# Mutating a nanobody against a Campylobacter toxin

The target is a type II toxin-antitoxin system RelE/ParE family toxin from unclassified Campylobacter.

Target sequence: MRKITYNSRFESEILGIVEFIARRDGFARAEKLYNEIYAKIAKIPYMPFAYRLDPMANDKNTRDLIYKGFVVPFYISSDKIEILGIYKANLWSGGQNYDMP

Starting nanobody, numbered sequentially along its chain: QVQLQESGGGLVQTGGSLRLSCKASGRTSSIILSAWSRQAPGKQREFVASISAGSGRTYYSGSVKGRFTVSRDNAKETVYLQMNDLKPEDSAVYYCAALLRVNKENPGEPNSYWGRGTQVTVSS

Backbone model:
């Protein structure tokens, strides 16, 4: 199975999201979301090509994990899965408040 | 596997100042965020202030902004809450909390910890 690596952009972006949730909704909700995202990422290597193609990428190796409105793009190489970042779809979709599926 | 110990609470007159301390021990290098919350009798616990371990970025609730300052001393593994211009409505038990980096091998494990709290009482 491919090994997971984390881009520094993802590390920075996930901390920003977690800090925001912690101050708005409390530590318990921040802790839960933080753990759940990493649990979902850990499952990617089982069927990495089953995830949707990233609509911004022009190749079949860049895919998205989508969870609770968050989008986690990743790249599939021969031996690794690189986690590229994380963003909230409804916050980053040009000012419209809608969830990504 | 972090223990948090608050100190510095007490009785103070309206307009006075106190400095709370939160001493962390254990796996303190894994802390990514420290925060202060408070709970008055009969009220829900509310967010007061937070500080990021890496960037040092701070955030304050509207009710304390401009009066309270959160800071961190990495050498002492201690987070402070400087409380100025105290009002009777600031009376509460103040809690320190820490959020730790997720254990990527076991992401379901608890990674937040709380202190036992310290009482702050502001008299008129």
């Amino acid at each position: 199975m491919r090994k997971i690596t984390y881009n520094s952009r993802f590390e920075s972006e996930i901390l920003g999201i977690v800090e925001f949730i912690a101050r708005r909704d409390g530590f318990a909700r921040a802790e839960k979301l933080y753990n759940e995202i990493y649990a979902k990422i850990a499952k990617i290597p089982y069927m990495p090509f089953a995830y949707r193609l990233d609509p911004m990428a022009n190749d079949k190796n860049t895919r998205d994990l989508i969870y609770k409105g968050f989008v986690v793009p990743f790249y599939i190489s021969s031996d690794k899965i690189e986690i590229l970042g994380i963003y909230k779809a409804n916050l980053w979709s040009g000012g419209q408040n809608y969830d990504m599926p | 596997q972090v223990q948090l110990q608050e100190s510095g609470g007490g009785l103070v007159q309206t307009g006075g100042s106190l400095r709370l301390s939160c001493k962390a021990s254990g796996r303190t290098s894994s802390i990514i965020l420290s925060a202060w919350s408070r709970q008055a009798p009969g009220k829900q616990r509310e967010f007061v202030a937070s500080i990021s371990a890496g960037s040092g970025r701070t955030y304050y609730s509207g009710s304390v902004k401009g009066r309270f300052t959160v800071s961190r001393d990495n050498a002492k593994e201690t987070v402070y809450l400087q409380m100025n211009d105290l009002k009777p409505e600031d009376s509460a038990v103040y809690y320190c909390a820490a959020l730790l980096r997720v254990n990527k091998e076991n992401p379901g494990e608890p990674n937040s910890y709380w202190g036992r709290g310290t009482q702050v009482t502001v008299s008129s």

All structures and effects on binding here are computed estimates, not measurements.

## CDR3 and CDR1 along the target's helices

Trial 1. Binder Pro110, in CDR3, only grazes target Glu31. Should P110T go into the affinity-maturation round?

Result: Optional; predicted binding seems unaffected, and the template keeps proline. Threonine grazes Glu31 too, so the position probably contributes little.

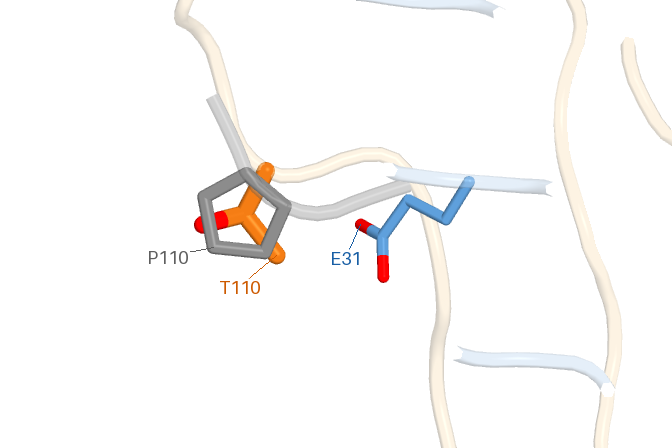
P110T beside target Glu31, with the old side chain gray, the new one orange and target residues blue. Here and below, any dashes link polar atoms that lie close in one sampled model; only those that persist from model to model count as bonds in the text.

Trial 2. Binder Leu33, in CDR1, rests against target Glu19 and Phe27. Rank L33E against the template: which is predicted to bind more strongly?

Result: The template comes out ahead. The glutamate lies against target Ala22 and Phe27, while binder Ser55 gains a hydrogen bond to target Glu19 and binder Arg57 nears target Arg23. A carboxylate on a nonpolar patch and two adjacent positive charges are both plausible costs.

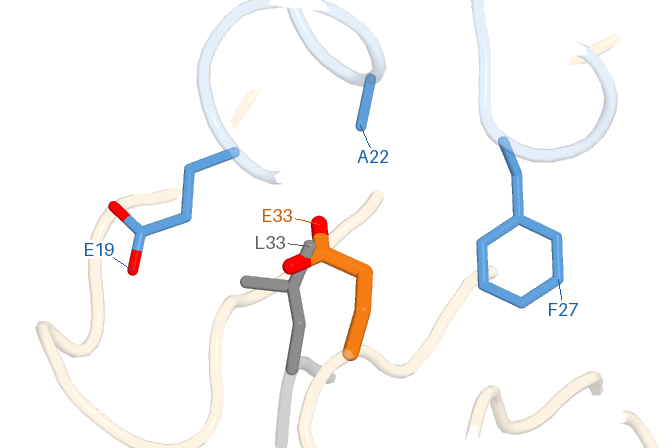
L33E with target Glu19, Ala22 and Phe27.

Trial 3. Binder Asn111, in CDR3, hydrogen-bonds to target Asn35 and, through its backbone, to Glu31. If we make N111Y, do we lose predicted affinity?

Result: Yes, it falls. Tyrosine leans on target Tyr34 and Asn35 but makes neither hydrogen bond, and binder Leu33 leaves target Glu19. The ring's packing apparently cannot repay those losses.

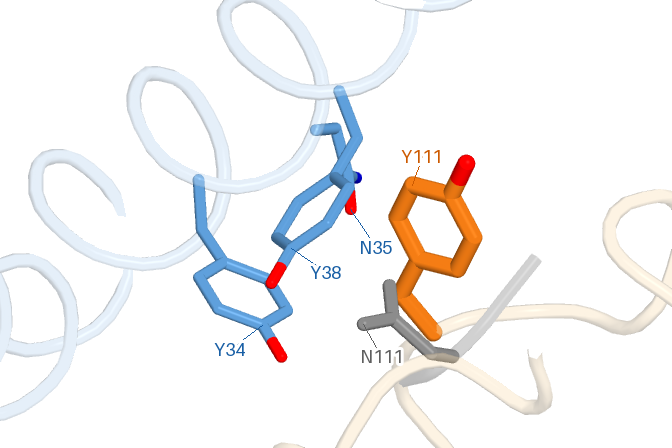
N111Y with target Tyr34, Asn35 and Tyr38, the old binder laid onto the new pose.

## CDR2 and the outer stretch of CDR3

Trial 4. Binder Leu33 touches target Glu19 and Phe27, and Tyr59 in CDR2 meets target Arg23. In CDR3, Pro107 rests on target Tyr38 and Glu109 grazes target Asn35. Is this binder improved by L33Q, Y59H, P107K and E109L?

Result: It appears not; modelled binding is far worse. Gln33 keeps only target Phe27, His59 adds a hydrogen bond to the backbone of target Arg23, and Lys107 and Leu109 find no steady partner. The pose shifts, and despite some new contacts, binder Lys104 loses target Tyr6 and its salt bridge to Glu11. That rearrangement may be the cost, but no single mutation can be blamed.

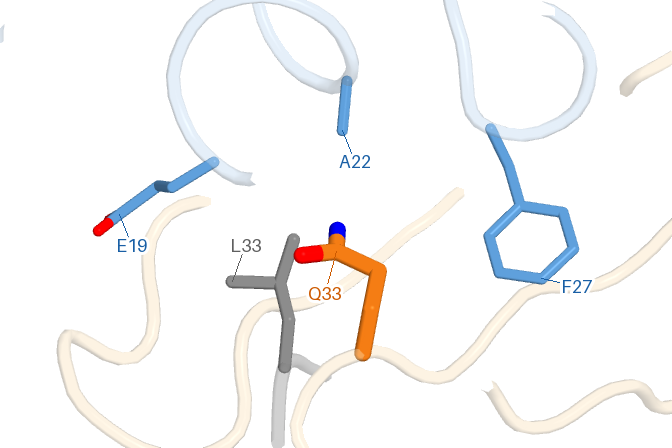
L33Q with target Glu19, Ala22 and Phe27.

Trial 5. Binder Glu109 sits at the fringe of target Asn35. In your view, would E109Y be expected to make the binder stick better?

Result: No, predicted binding stays roughly where it was, and glutamate remains. Tyrosine also just brushes Asn35, suggesting that neither the charge nor the ring matters much here.

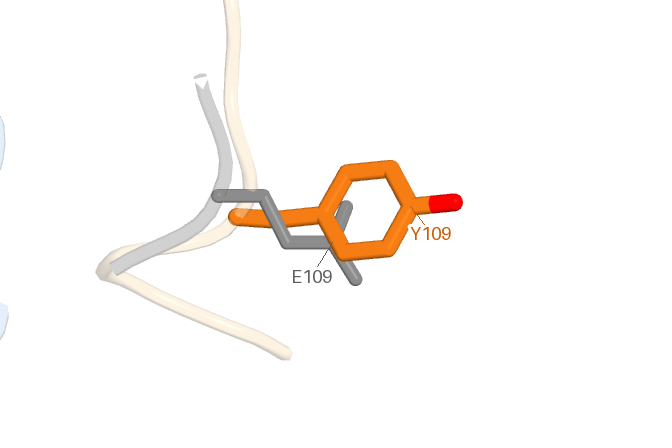
E109Y, with no target residue close enough to draw.

Trial 6. Binder Ser52, in CDR2, hydrogen-bonds to target Glu19. Lys104 in CDR3 lies against target Tyr6 and Tyr38 and pairs with Glu11. Binder Glu109 grazes target Asn35, and binder Asn111 bonds to target Glu31 and Asn35. Should S52H, K104M, E109N and N111K go forward?

Result: No; they seem to undermine computed binding severely. His52 touches target Leu15 and Glu19, Met104 meets target Ala42, and Asn109 brushes target Glu31. Lys111 holds Glu31 but loses Asn35. Giving up a salt bridge and hydrogen bonds together probably outweighs the new packing.

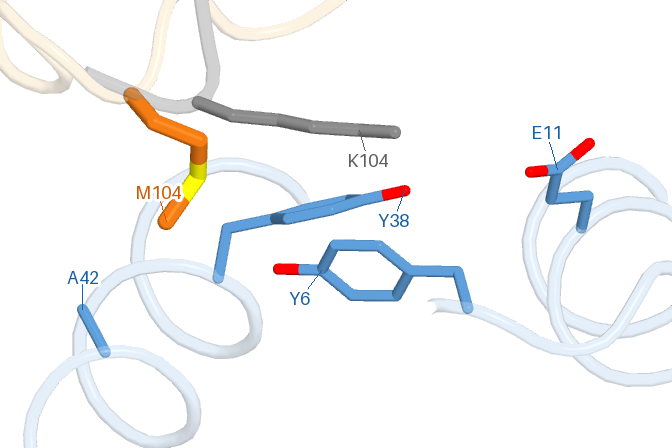
K104M with target Tyr6, Glu11, Tyr38 and Ala42.

Trial 7. Binder Ser52 bonds to target Glu19, Pro107 rests on target Tyr38, Pro110 grazes target Glu31, and Asn111 bonds to target Glu31 and Asn35. Rank the combination S52Y, P107F, P110Y and N111Q against the template: which is modelled as stronger?

Result: The template, by a wide margin. The variant cannot be placed reliably, so no contacts explain the loss. Every replacement is larger, which makes crowding one possibility.

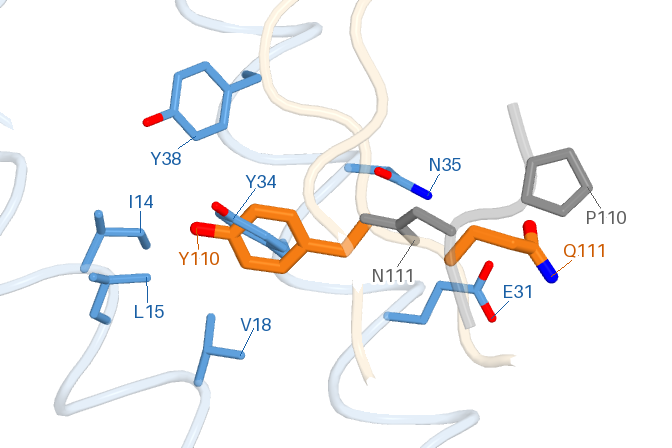
P110Y and N111Q laid onto the earlier design's pose, near target residues including Glu31, Tyr34 and Asn35.

Trial 8. Binder Pro107 rests on target Tyr38. If we make P107V alone, do we lose predicted affinity?

Result: No, we gain it, and this variant becomes the template. Valine itself has no steady target contact. Elsewhere, framework Phe47 gains target Ala22, binder Tyr59 gains target Glu19, and binder Leu99 trades target Phe27 and Glu31 for Val18. Binder Val102 loses its backbone bond to target Tyr34. These mixed changes do not clearly explain the gain; removing proline's backbone constraint may let the loop settle better.

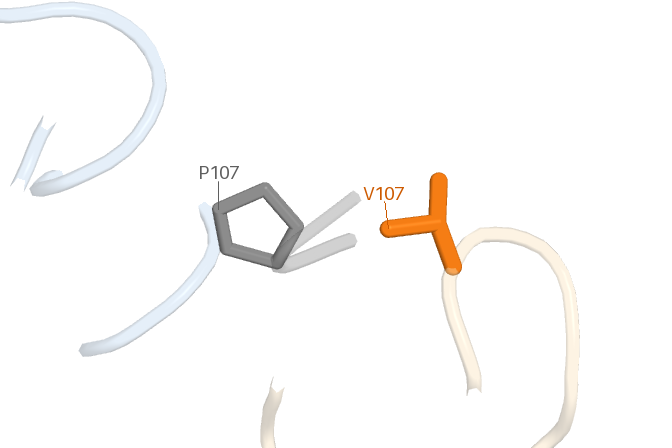
P107V, the old binder laid onto the new pose, with no target residue close enough to draw.

## Target Glu19, Glu11 and the surface around Tyr34

Trial 9. In this template, binder Arg57 in CDR2 forms a salt bridge with target Glu19. Is the binder improved by R57F?

Result: It appears not; predicted binding worsens sharply. Phenylalanine finds no lasting partner, and binder Arg101 loses its salt bridge to target Glu11 as well. Binder Leu99 regains target Phe27 and Glu31, apparently too little to replace the charge pairs.

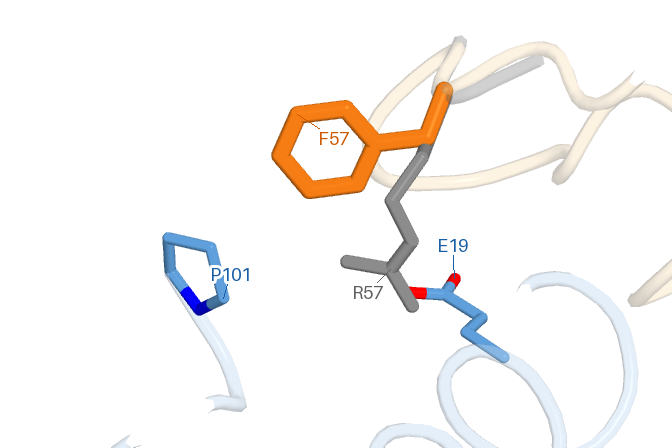
R57F with target Glu19 and Pro101, the old binder laid onto the new pose.

Trial 10. Binder Tyr59 touches target Glu19 and Arg23. In CDR3, Leu99 meets target Val18 and Tyr34, Val102 meets target Tyr34 and Tyr38, and Ser112 hydrogen-bonds to target Glu31. Would you expect Y59E, L99Y, V102L and S112G to make the binder stick better?

Result: No, computed binding is much worse, and no dependable pose emerges. An acid near Glu19, extra bulk against Tyr34 and the missing serine hydroxyl are all possible causes.

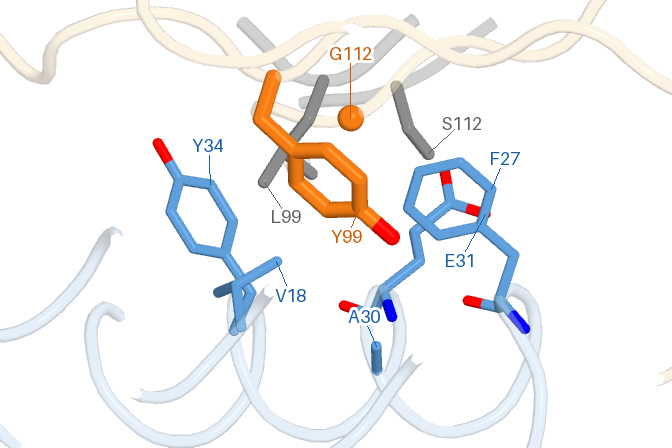
L99Y and S112G with target Val18, Phe27, Ala30, Glu31 and Tyr34.

Trial 11. Binder Ala35, in CDR1, touches target Phe27, and Arg57 pairs with target Glu19. Binder Leu99 meets target Val18 and Tyr34, while Asn111 touches target Tyr34 and bonds to Asn35. Should A35M, R57H, L99F and N111L enter the maturation round?

Result: No; predicted binding drops steeply. Met35 reaches target Ala22 and Phe27, and Phe99 spreads across target Val18, Phe27, Ala30, Glu31 and Tyr34. Leu111 meets target Glu31 and Tyr34, with a backbone bond to Glu31. However, His57 has no steady contact and the bond to target Asn35 is gone. Broader packing seems a poor exchange for these polar pairings.

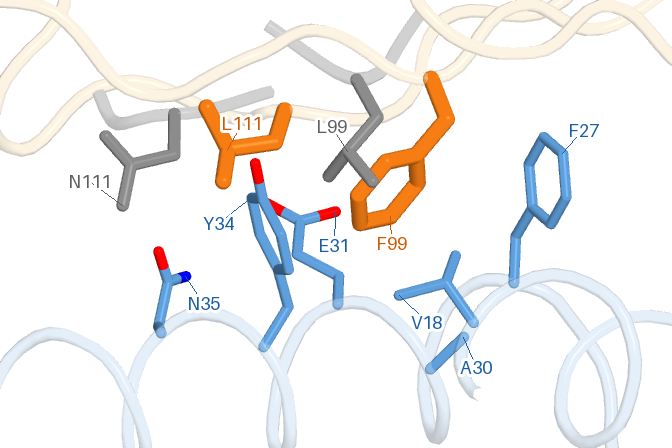
L99F and N111L with target Val18, Phe27, Ala30, Glu31, Tyr34 and Asn35.

Trial 12. Binder Arg101, in CDR3, forms a salt bridge with target Glu11. Rank R101L against the template: which is predicted to bind more strongly?

Result: The template, by far. Leucine only skims target Tyr34, and binder Arg57 loses its bridge to target Glu19, while Leu99 regains target Phe27 and Glu31. This mirrors trial 9, suggesting that the two bridges hold this pose together.

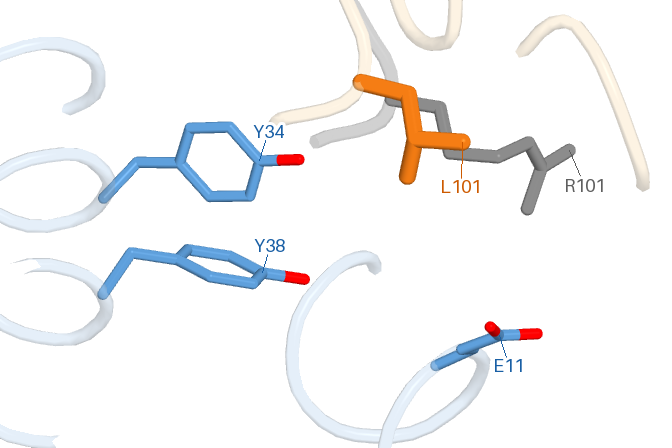
R101L with target Glu11, Tyr34 and Tyr38.

Trial 13. Binder Tyr59 touches target Glu19 and Arg23. In CDR3, Ala98 grazes target Phe27, Leu99 meets target Val18 and Tyr34, and Val102 meets target Tyr34 and Tyr38. If we make Y59W, A98F, L99P and V102M, do we lose modelled affinity?

Result: Yes, it falls a long way. Without a trustworthy pose the cause is uncertain, though proline could distort CDR3 and the larger side chains may not fit.

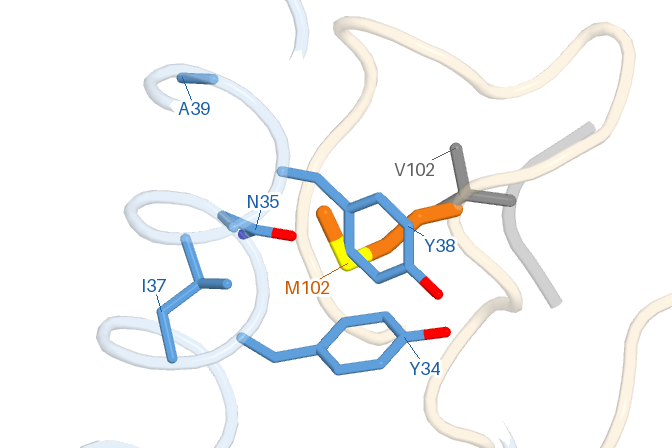
V102M laid onto the earlier design's pose, near target residues including Tyr34, Asn35 and Tyr38.

## The patches around target Phe27 and Ala42

Trial 14. Binder Leu33 now touches only target Glu19, while binder Ser34 in CDR1 and Lys104 and Pro110 in CDR3 have no steady target contact. Is the binder improved by L33F, S34T, K104L and P110R?

Result: It appears so; predicted binding strengthens, and all four enter the template. Phe33 lies across target Val18, Glu19, Ala22 and Phe27, and Leu104 reaches target Ile4 and Ala42. Thr34 has no steady partner, and Arg110 just brushes target Glu31.

The pose shifts: target Glu19 exchanges binder Arg57 and Tyr59 for a hydrogen bond with Ser52. Binder Leu99 regains target Phe27 and Glu31, and binder Phe47 leaves target Ala22. Covering two largely nonpolar patches plausibly helps, although no mutation is tested alone.

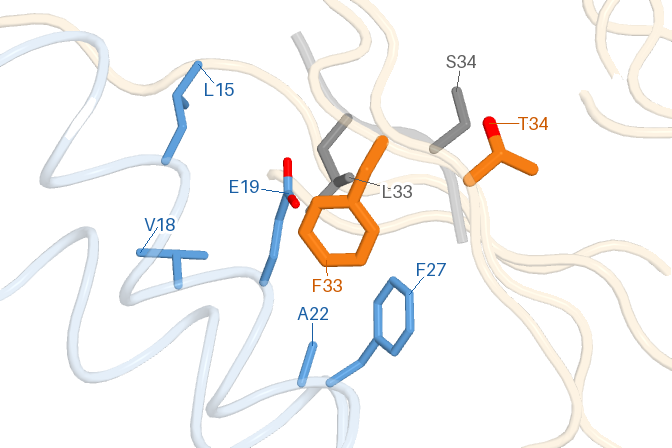
L33F and S34T with target Leu15, Val18, Glu19, Ala22 and Phe27.

Trial 15. Binder Phe33 covers target Val18, Glu19, Ala22 and Phe27, and Leu99 meets target Val18, Phe27, Glu31 and Tyr34. Binder Leu100 grazes target Tyr34, while Val102 bonds to it through the backbone and lies against target Tyr34, Asn35 and Tyr38. Would you expect F33T, L99Y, L100F and V102L to make the binder stick better?

Result: No, predicted binding is far worse, with no reliable placement from which to read contacts. Shrinking position 33 may uncover its patch, while the CDR3 mutations may crowd Tyr34.

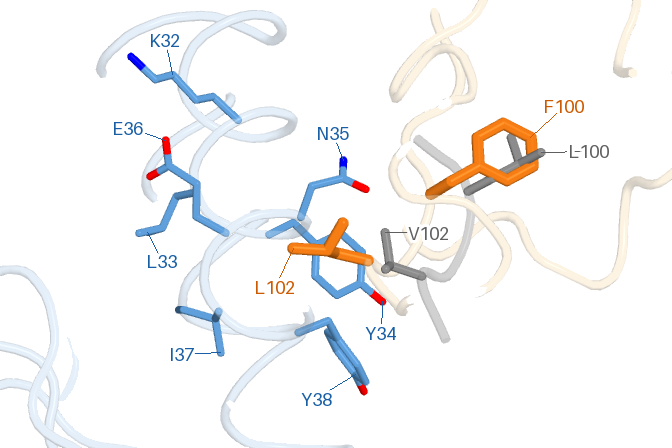
V102L and L100F laid onto the earlier design's pose, beside target Lys32 through Tyr38.

Trial 16. Binder Val107 now sits against target Asn35, Tyr38 and Ala39. Should V107I go into the maturation round?

Result: Optional; computed binding seems unaffected, so valine stays. Isoleucine touches Tyr38 and Ala39 but not Asn35, suggesting that either branched side chain serves.

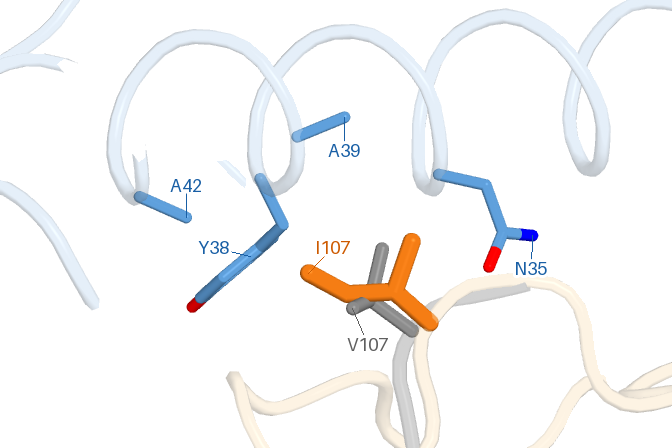
V107I with target Asn35, Tyr38, Ala39 and Ala42.

## The whole interface

The best design is the template from trial 14, carrying L33F, S34T, K104L, P107V and P110R. It is predicted to bind better than the start, with a confidently modelled interface.

Final sequence: QVQLQESGGGLVQTGGSLRLSCKASGRTSSIIFTAWSRQAPGKQREFVASISAGSGRTYYSGSVKGRFTVSRDNAKETVYLQMNDLKPEDSAVYYCAALLRVNLENVGERNSYWGRGTQVTVSS

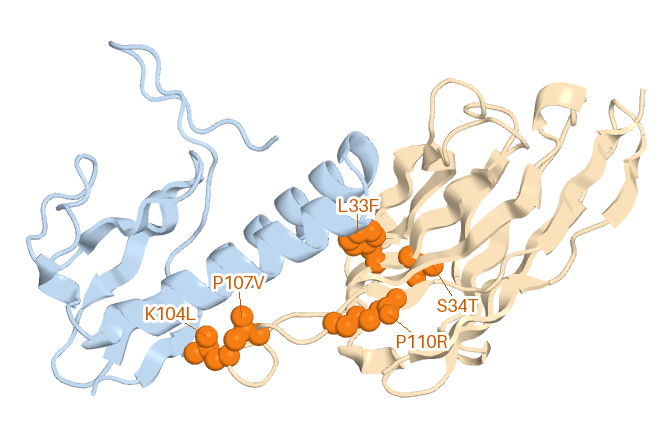
The final complex, with the target pale blue, the binder pale orange and side chains that differ from the start as orange spheres.

The predictions favor nonpolar cover of the target's helices. Binder Phe33 and Leu99 share target Val18 and Phe27, with binder Ala35, Ala97 and Trp114 also around that ring. Binder Val102 lies on target Tyr34 and Tyr38, and Leu104 reaches target Ile4 and Ala42. Valine or isoleucine suits binder position 107. The support for Phe33 and Leu104 comes only from a combined change.

They also favor matched polar partners: binder Arg101 for target Glu11, Asn111 for target Glu31 and Asn35, and Ser112 for target Glu31. Target Glu19 takes binder Ser52 or Arg57, depending on the pose. Binder positions 109 and 110 appear tolerant.

The predictions disfavor glutamate at binder position 33, tyrosine at 111, and hydrophobic replacements for salt-bridging arginines. Every combination that alters binder Leu99 or Val102 fares far worse, so keeping both is the cautious choice, although neither is tested alone.